# Nanobody variants against molybdopterin converting factor subunit 1

Target, from unclassified Euryarchaeota: MMQVQVRLFATYREIVGAGQLAWTLRDGTTVGQLVEAVLAKYPRLVGHGNRMLLAVNHEVVRSESVLREGDEVALLPPVSGGAR

Starting nanobody: QVQLVESGGALVQPGGSLRLSCAASGFTVSSSMMRWYRQAPGKEREWVATITSGDGSTAYEDSVKGRFTISRDDARNTVYLQMNSLKPEDTAVYYCAKLVFSNSRYQLSISWGQGTQVTVSS

Co-folded model of the target and the binder:
């Protein structure tokens, strides 16, 4: 088992009621699998038209990327014209 | 290409039952998180039920717990929504959804079916 931190920003933080959640996972869990677990618990994070950007330790990642103990996983709503 | 085709929507009386089907092609349903959403007249589309990839753990919106059951048949590549004890408030277009990760955009989005109409008339 390993633990990661899930960071939630903007509207996602409001939906969950927290800016950060600790998440316990099996070793070898991928980013995509973590996101499934989070969305199973907080289904409103991805509504009918929303997209979600995923980053691990401040870098965008593929869904197949394997998580490590202590990783910080950010769930970000896409922002048109934002940090660009 | 991913396709989702919903069927089974109908007009039913309050207290009745329906089973919706979502036939999938272009991917294996057991390898993806699958969801049902619904959109009532004048309302935004809302989440109803989830079945996770792999072990098939399920979750439900509070107003449908105990009445609706999501399931899948891996051999038929089909997701189901069994709806019991239907109420007029359940009247909506029901959509099957697949959560899709785009590695080229590093983002999660939803692939939608066309929807099937469920009407519960008093």
């Amino acid at each position: 088992m390993m633990q990661v931190q899930v960071r939630l920003f903007a509207t996602y933080r409001e939906i969950v009621g927290a800016g950060q959640l600790a998440w316990t996972l099996r070793d070898g869990t991928t980013v995509g699998q973590l996101v499934e677990a989070v969305l199973a618990k907080y289904p409103r994070l991805v509504g009918h038209g929303n997209r979600m950007l995923l980053a691990v330790n401040h870098e965008v990642v593929r869904s197949e990327s394997v998580l490590r103990e202590g990783d910080e996983v950010a769930l970000l709503p896409p922002v048109s014209g934002g940090a660009r | 290409q991913v396709q989702l085709v919903e069927s089974g929507g109908a007009l039913v009386q309050p207290g009745g039952s329906l089973r919706l089907s979502c036939a999938a092609s272009g991917f294996t349903v057991s390898s993806s998180m699958m969801r049902w959403y619904r959109q009532a007249p004048g309302k935004e589309r809302e989440w109803v039920a989830t079945i996770t990839s792999g072990d098939g753990s399920t979750a439900y919106e509070d107003s449908v717990k105990g009445r609706f059951t999501i399931s899948r048949d891996d051999a038929r590549n089909t997701v189901y929504l069994q709806m019991n004890s239907l109420k007029p408030e359940d009247t909506a277009v029901y959509y099957c959804a697949k959560l899709v990760f785009s590695n080229s955009r590093y983002q999660l989005s939803i692939s939608w079916g066309q929807g099937t109409q469920v009407t519960v008339s008093s």

The site on this molybdopterin converting factor subunit comprises a helix (G32 to A40), a loop (P43 to R51), a hydrophobic strand (M52 to L54) and another loop (V60 to E64). All structures and outcomes here are computed predictions, not measurements.

Below, target residues are marked "target" and all others are the binder's. Numbering is sequential along each chain and follows no antibody scheme. Each variant is built from and compared with the template, the best design so far.

## R105K

Q: Does R105K improve complementarity with the target?

A: No, predicted binding is about the same, so the template stays. In CDR3, R105 lies near the like charge of target R51, while lysine only grazes target L53. The replacement keeps the positive charge, which may explain the tie.

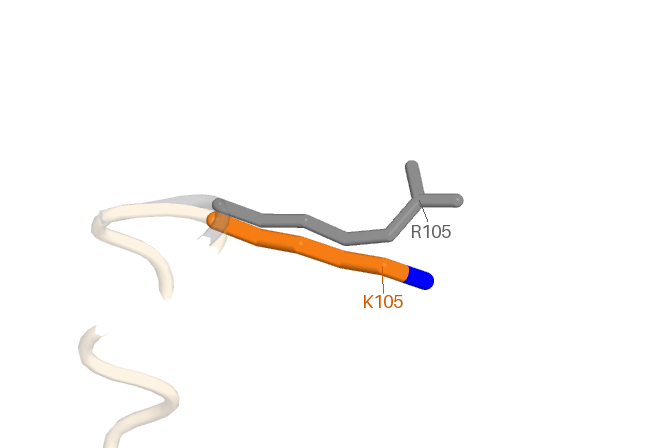
R105K, with no target residue near enough to draw; close-ups show old side chains gray, new ones orange and target residues blue. Here and below, any dashes link polar atoms that lie close in one sampled model; the text follows the consensus of the predictions, so the two can differ.

## M33W + L108I

Q: Is M33W + L108I likely to hurt the interaction?

A: Yes, it is predicted to hurt, and no reliable pose emerges. In the template, M33 in CDR1 rests on target E36, L39 and A40, while L108 in CDR3 packs against target M52 and pairs with its backbone. Tryptophan's bulk or isoleucine's branching may fit poorly.

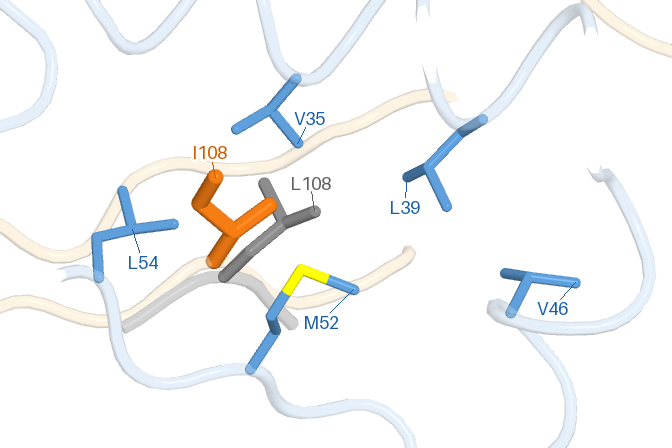
L108I with target V35, L39, V46, M52 and L54.

## N103F + L108D

Q: Can N103F + L108D out-bind the template?

A: No, it is predicted to fall far short, with no dependable pose. Phenylalanine lacks the polar side chain of CDR3's N103, which hydrogen-bonds to target S63 and E64. Aspartate would put a charge beside hydrophobic target M52. Either could be costly.

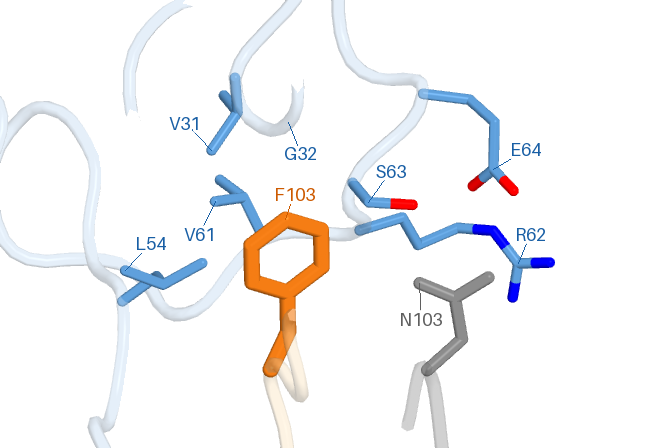
N103F laid onto the template's pose, with target R62, S63 and E64.

## S102D + L108A

Q: S102D + L108A: keep or toss?

A: Keep; predicted binding improves, and this becomes the template. Neither residue at CDR3 position 102 makes a steady contact. A108 gives up packing on target M52 but retains the backbone bond. Elsewhere, R35 gains a salt bridge to target E36 and Y37 gains contacts with target P43 and V46, while M33 loses some helix packing. A smaller residue at 108 may let the binder settle differently, though neither replacement is tested alone.

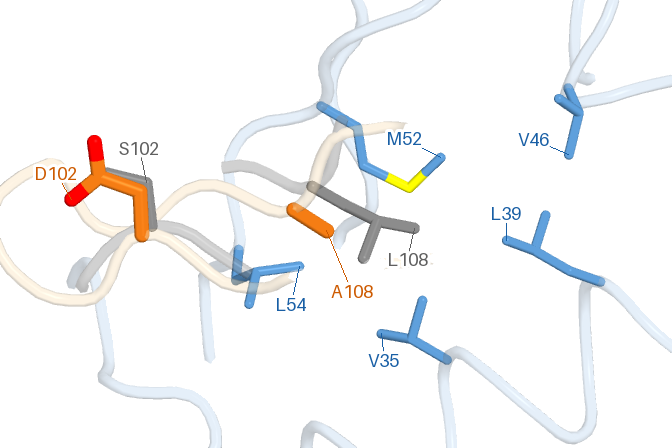
S102D + L108A with target V35, L39, M52 and L54.

## L99F + R105Y

Q: Does L99F + R105Y weaken the interaction?

A: Yes, the modelled interaction weakens. L99 in CDR3 touches target V35, E36 and L39; phenylalanine trades target E36 for target V46. The pose shifts and R35 loses its salt bridge. Position 105 only brushes target L53 either way, so added bulk at 99 seems the likelier cause.

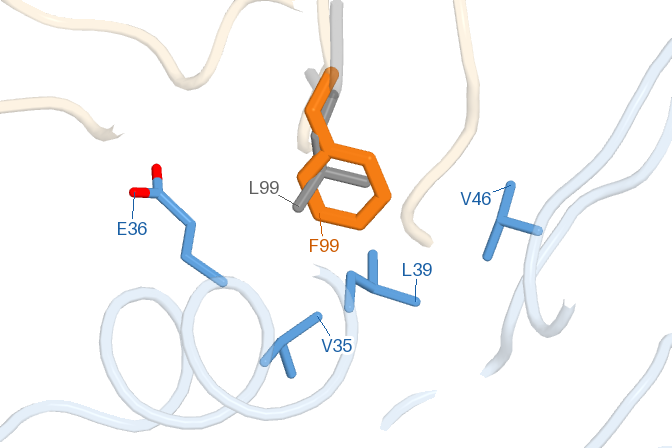
L99F with target V35, E36, L39 and V46.

## F101H + Y106A

Q: Does F101H + Y106A improve the fit at the interface?

A: No, predicted binding is far worse, and the pose is uncertain. In the template's CDR3, F101 sits against target G32, V35, L54 and S63. Y106 covers target V60 to R62 and pairs with the backbone of target L54. A more polar ring at 101 and no ring at 106 probably sacrifice hydrophobic packing.

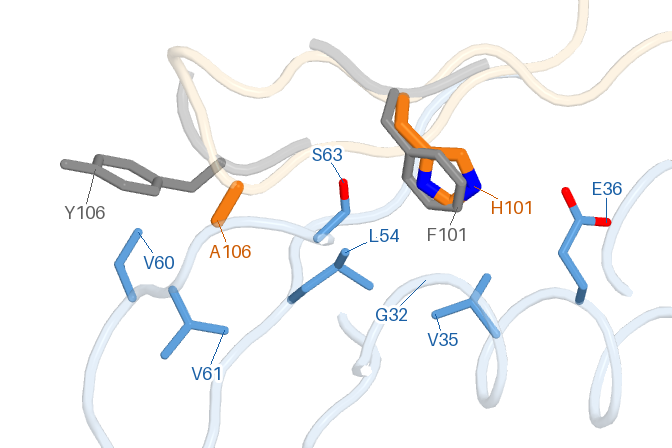
F101H + Y106A with target G32, V35, L54, V60 and V61.

## N103D + Y106L

Q: Would N103D + Y106L be expected to harm binding?

A: Yes, severe harm is predicted, and the binder cannot be placed reliably. Aspartate would bring a negative charge toward target E64, a hydrogen-bond partner of N103. Leucine lacks the flat ring that Y106 lays over target V60 to R62. Both may contribute.

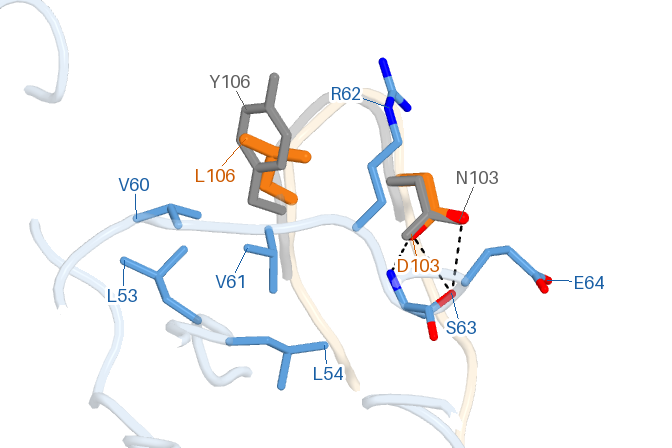
N103D + Y106L with target L54 and V60 to E64.

## F101L

Q: Can F101L bind more tightly than the template?

A: No, its predicted binding falls short. Leucine still touches target G32 and S63 but loses target V35 and L54, and R35 loses its salt bridge. This single replacement suggests that hydrophobicity is not enough: the ring's reach links the target's helix and strand.

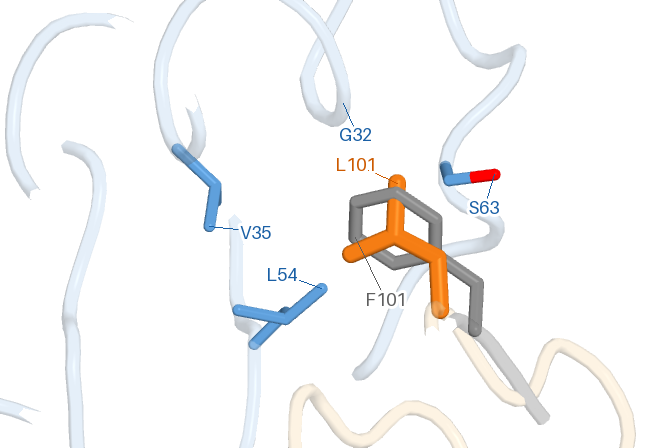
F101L with target G32, V35, L54 and S63.

## F101G + Y106F

Q: F101G + Y106F: keep or toss?

A: Toss; computed binding worsens greatly, with no trustworthy pose. Glycine removes the ring lying against target V35 and L54 and makes the loop more flexible. Y106F removes only a hydroxyl, so F101G is the stronger suspect, though their effects cannot be separated.

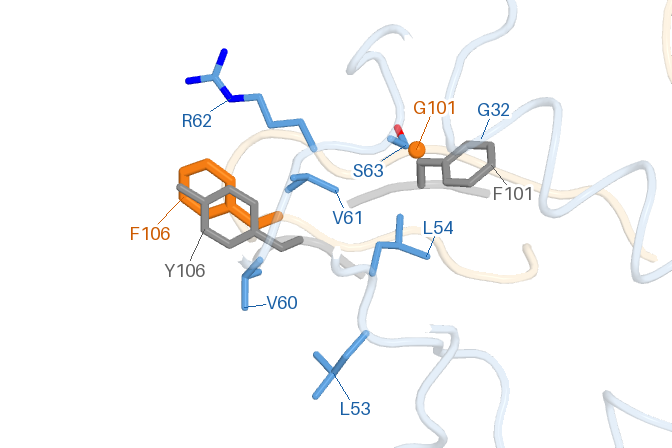
F101G + Y106F with target G32, L54 and V60 to S63.

## S109Y

Q: Does S109Y loosen the binder's hold on the target?

A: No, the interaction is predicted to tighten, and S109Y joins the template. Both residues at this CDR3 position touch target R51, but a ring plausibly offers arginine a broader surface. R35 also exchanges its salt bridge for hydrogen bonds to the backbone of target L39 and P43.

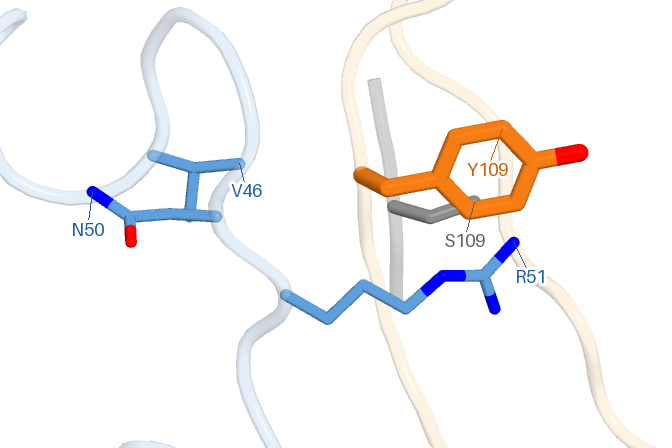
S109Y with target V46, N50 and R51.

## S53A + I110D

Q: Does S53A + I110D make the interface more complementary?

A: Yes, predicted binding improves, and both replacements enter the template. In CDR2, A53 loses serine's hydrogen bonds to target E36. In CDR3, D110 touches target V46 as isoleucine does, while framework Y37 and W112 gain packing on target G47. The direct contacts do not explain the gain, and neither replacement can take sole credit.

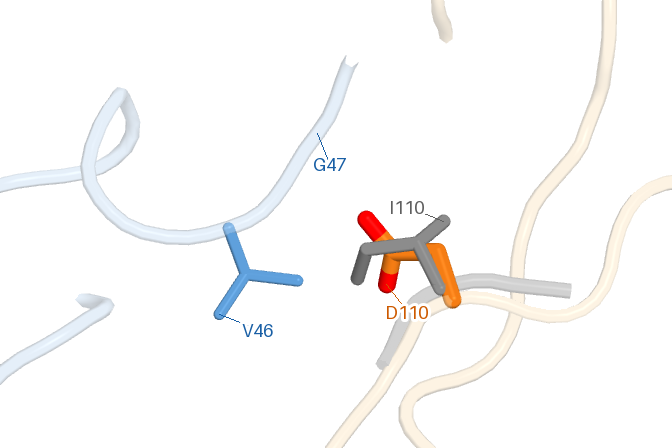
I110D with target V46 and G47.

## R35I + Y106V

Q: Is R35I + Y106V likely to damage the interaction?

A: Yes, the predicted damage is large. In CDR1, isoleucine touches target V46 but cannot make R35's hydrogen bonds to the backbone of target P43 and V46. The pose shifts: V106 pairs with target M52, and S104 takes over the backbone bond to target L54. CDR3 appears to slip along the strand.

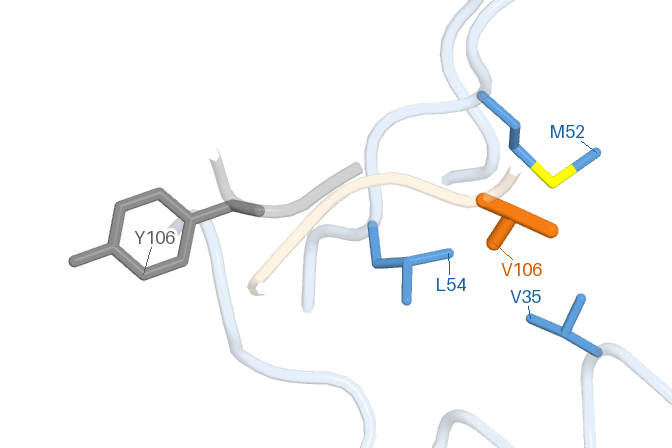
Y106V with target V35, M52 and L54, the old binder laid onto the new pose.

## F101V

Q: Can F101V out-bind the template?

A: No, it falls far behind in predicted binding. Valine keeps target G32 and V35 but loses target L54 and S63. A salt bridge that D102 makes to target R51 in the current template also disappears. Valine, shorter even than leucine, seems too small to span this patch.

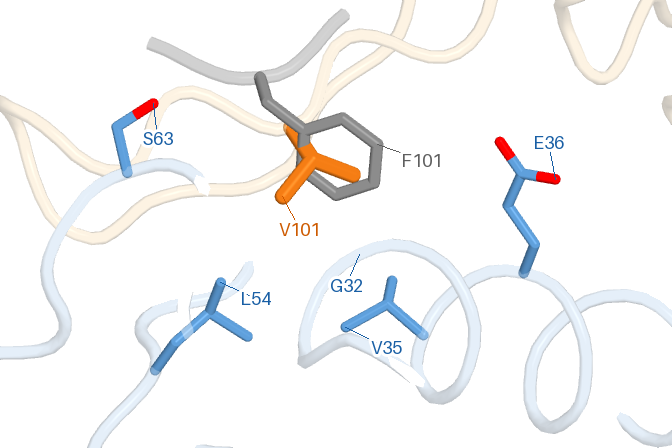
F101V with target G32, V35, L54 and S63.

## Y109V + D110R

Q: Y109V + D110R: keep or toss?

A: Toss; predicted binding drops sharply. V109 still touches target R51, and R110 adds hydrogen bonds to the backbone of target V46 and G47. However, Y37 loses its contacts with those two residues, and the D102 salt bridge breaks. Arginine may displace Y37, while valine presumably forfeits tyrosine's benefit.

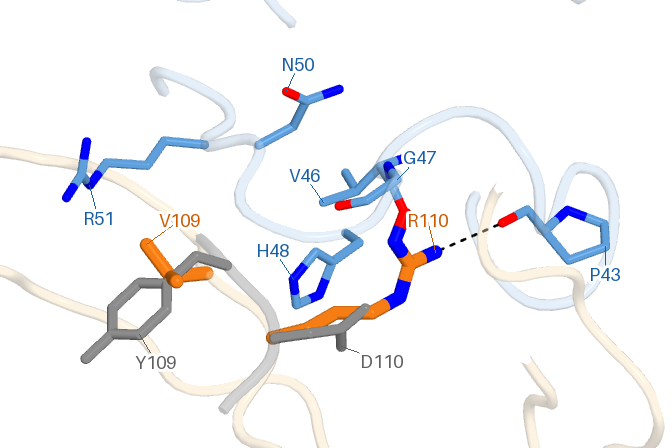
Y109V + D110R with target V46, G47 and R51.

## L99F + Y106M

Q: Does L99F + Y106M weaken the interaction?

A: Yes, the computed interaction is much weaker. F99 adds target V35 and E36 to leucine's contact with target L39. M106 keeps the backbone bond and packs against target L54 and V61, but leaves target V60 and R62. Crowding at 99, the missing ring at 106, or both could be responsible.

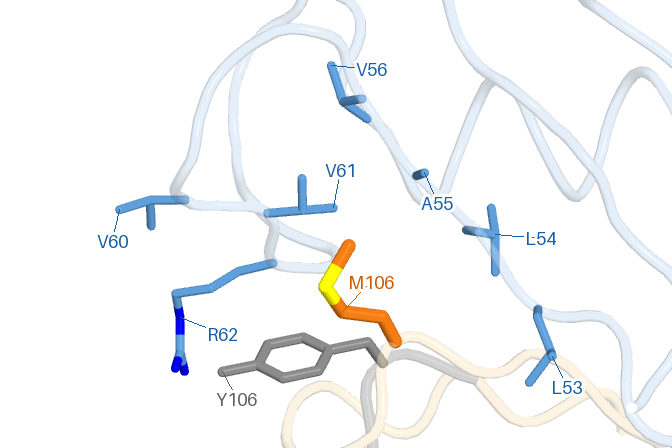
Y106M with target L54, V60, V61 and R62.

## M33Y + Y106Q

Q: Does M33Y + Y106Q improve complementarity?

A: No, modelled binding is far worse. Y33 trades target L39 for target A37. Q106 keeps the strand pairing and hydrogen-bonds to the backbone of target V61, but packs only against target V60. R35 and Y37 also lose hydrogen bonds, though Y37 gains another. The new polar contacts apparently cannot offset the losses.

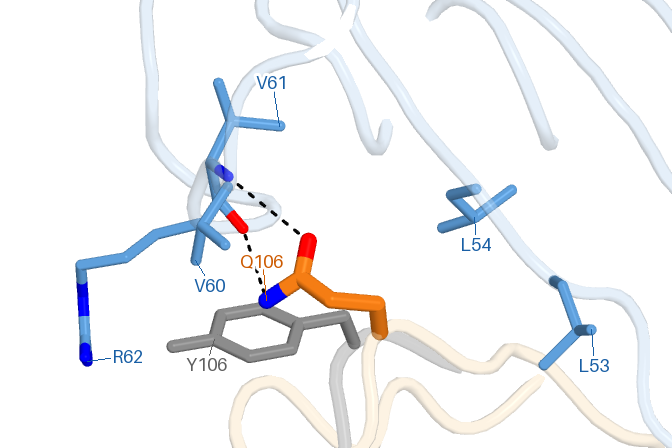
Y106Q with target L54, V60, V61 and R62.

## Y106V + Y109H

Q: Is Y106V + Y109H likely to hurt binding?

A: Yes, a large loss is expected. V106 retains the backbone bond but no longer reaches target R62. H109 keeps the packing on target R51 and adds a hydrogen bond to it, while N103 loses one to target S63. Both new side chains are smaller than tyrosine and probably bury less surface.

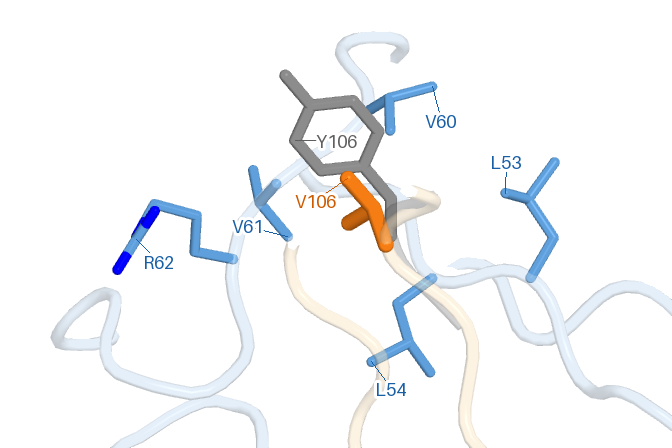
Y106V with target L54, V60, V61 and R62.

## M33K + Y106M

Q: Can M33K + Y106M bind better than the template?

A: No, it is predicted to fall far short. K33 replaces methionine's packing across the helix with a hydrogen bond to the backbone of target E36, and R35 and Y37 lose bonds to the neighbouring target loop. M106 keeps tyrosine's partners, so the contacts point toward lysine, although losing the ring may also matter.

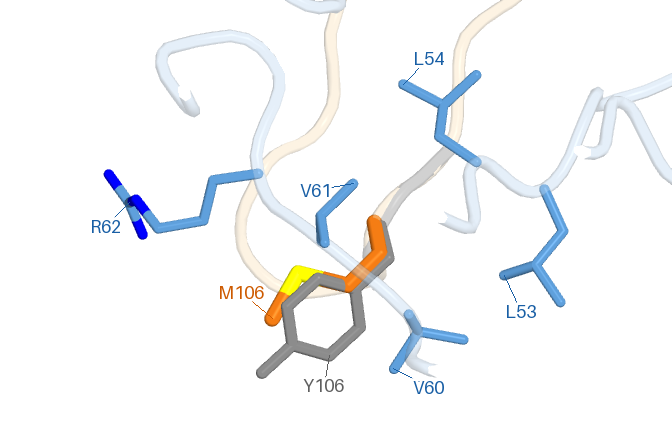
Y106M with target L53, L54 and V60 to R62.

## What this target wants from a binder

The best design carries S53A + S102D + L108A + S109Y + I110D. It is predicted to bind far better than the start, with a confidently modelled interface.

Its sequence: QVQLVESGGALVQPGGSLRLSCAASGFTVSSSMMRWYRQAPGKEREWVATITAGDGSTAYEDSVKGRFTISRDDARNTVYLQMNSLKPEDTAVYYCAKLVFDNSRYQAYDSWGQGTQVTVSS

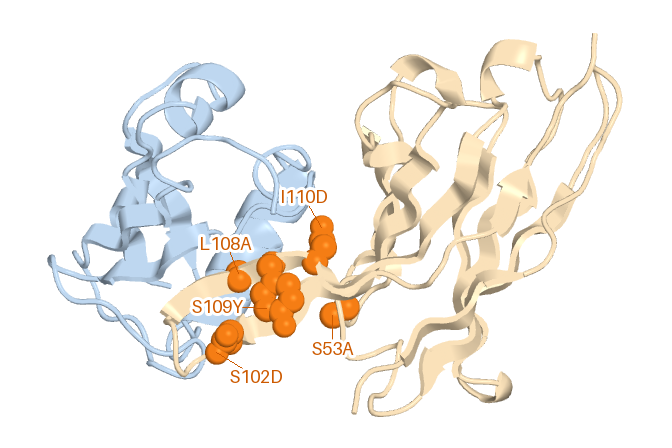
The final complex, target pale blue and binder pale orange, with side chains that differ from the start as orange spheres.

The predictions favor a CDR3 that pairs with the target strand through the backbone at 106 and 108, with aromatic side chains nearby. Single replacements give the clearest evidence: phenylalanine at 101, between target V35 and L54, and tyrosine at 109, against target R51. Tyrosine also looks important at 106, over target V60 to R62. Every variant replacing it fares far worse, though each carries a second change.

With less certainty, because the replacements come in pairs, the predictions favor alanine at 53 and 108 and aspartate at 102 and 110. They also favor retaining hydrophobic M33 and L99 against the target helix, and hydrogen-bonding R35 and N103 against its loops. Framework Y37, W47 and W112 support the interface but are never varied.

The changes to avoid, on these predictions, are shrinking the aromatic residues and, more tentatively, adding bulk at 33 or 99, positive charge at 33 or 110, or isoleucine or aspartate at 108. An extra hydrogen bond is no guarantee of improvement when it comes with lost packing or disturbed neighbours.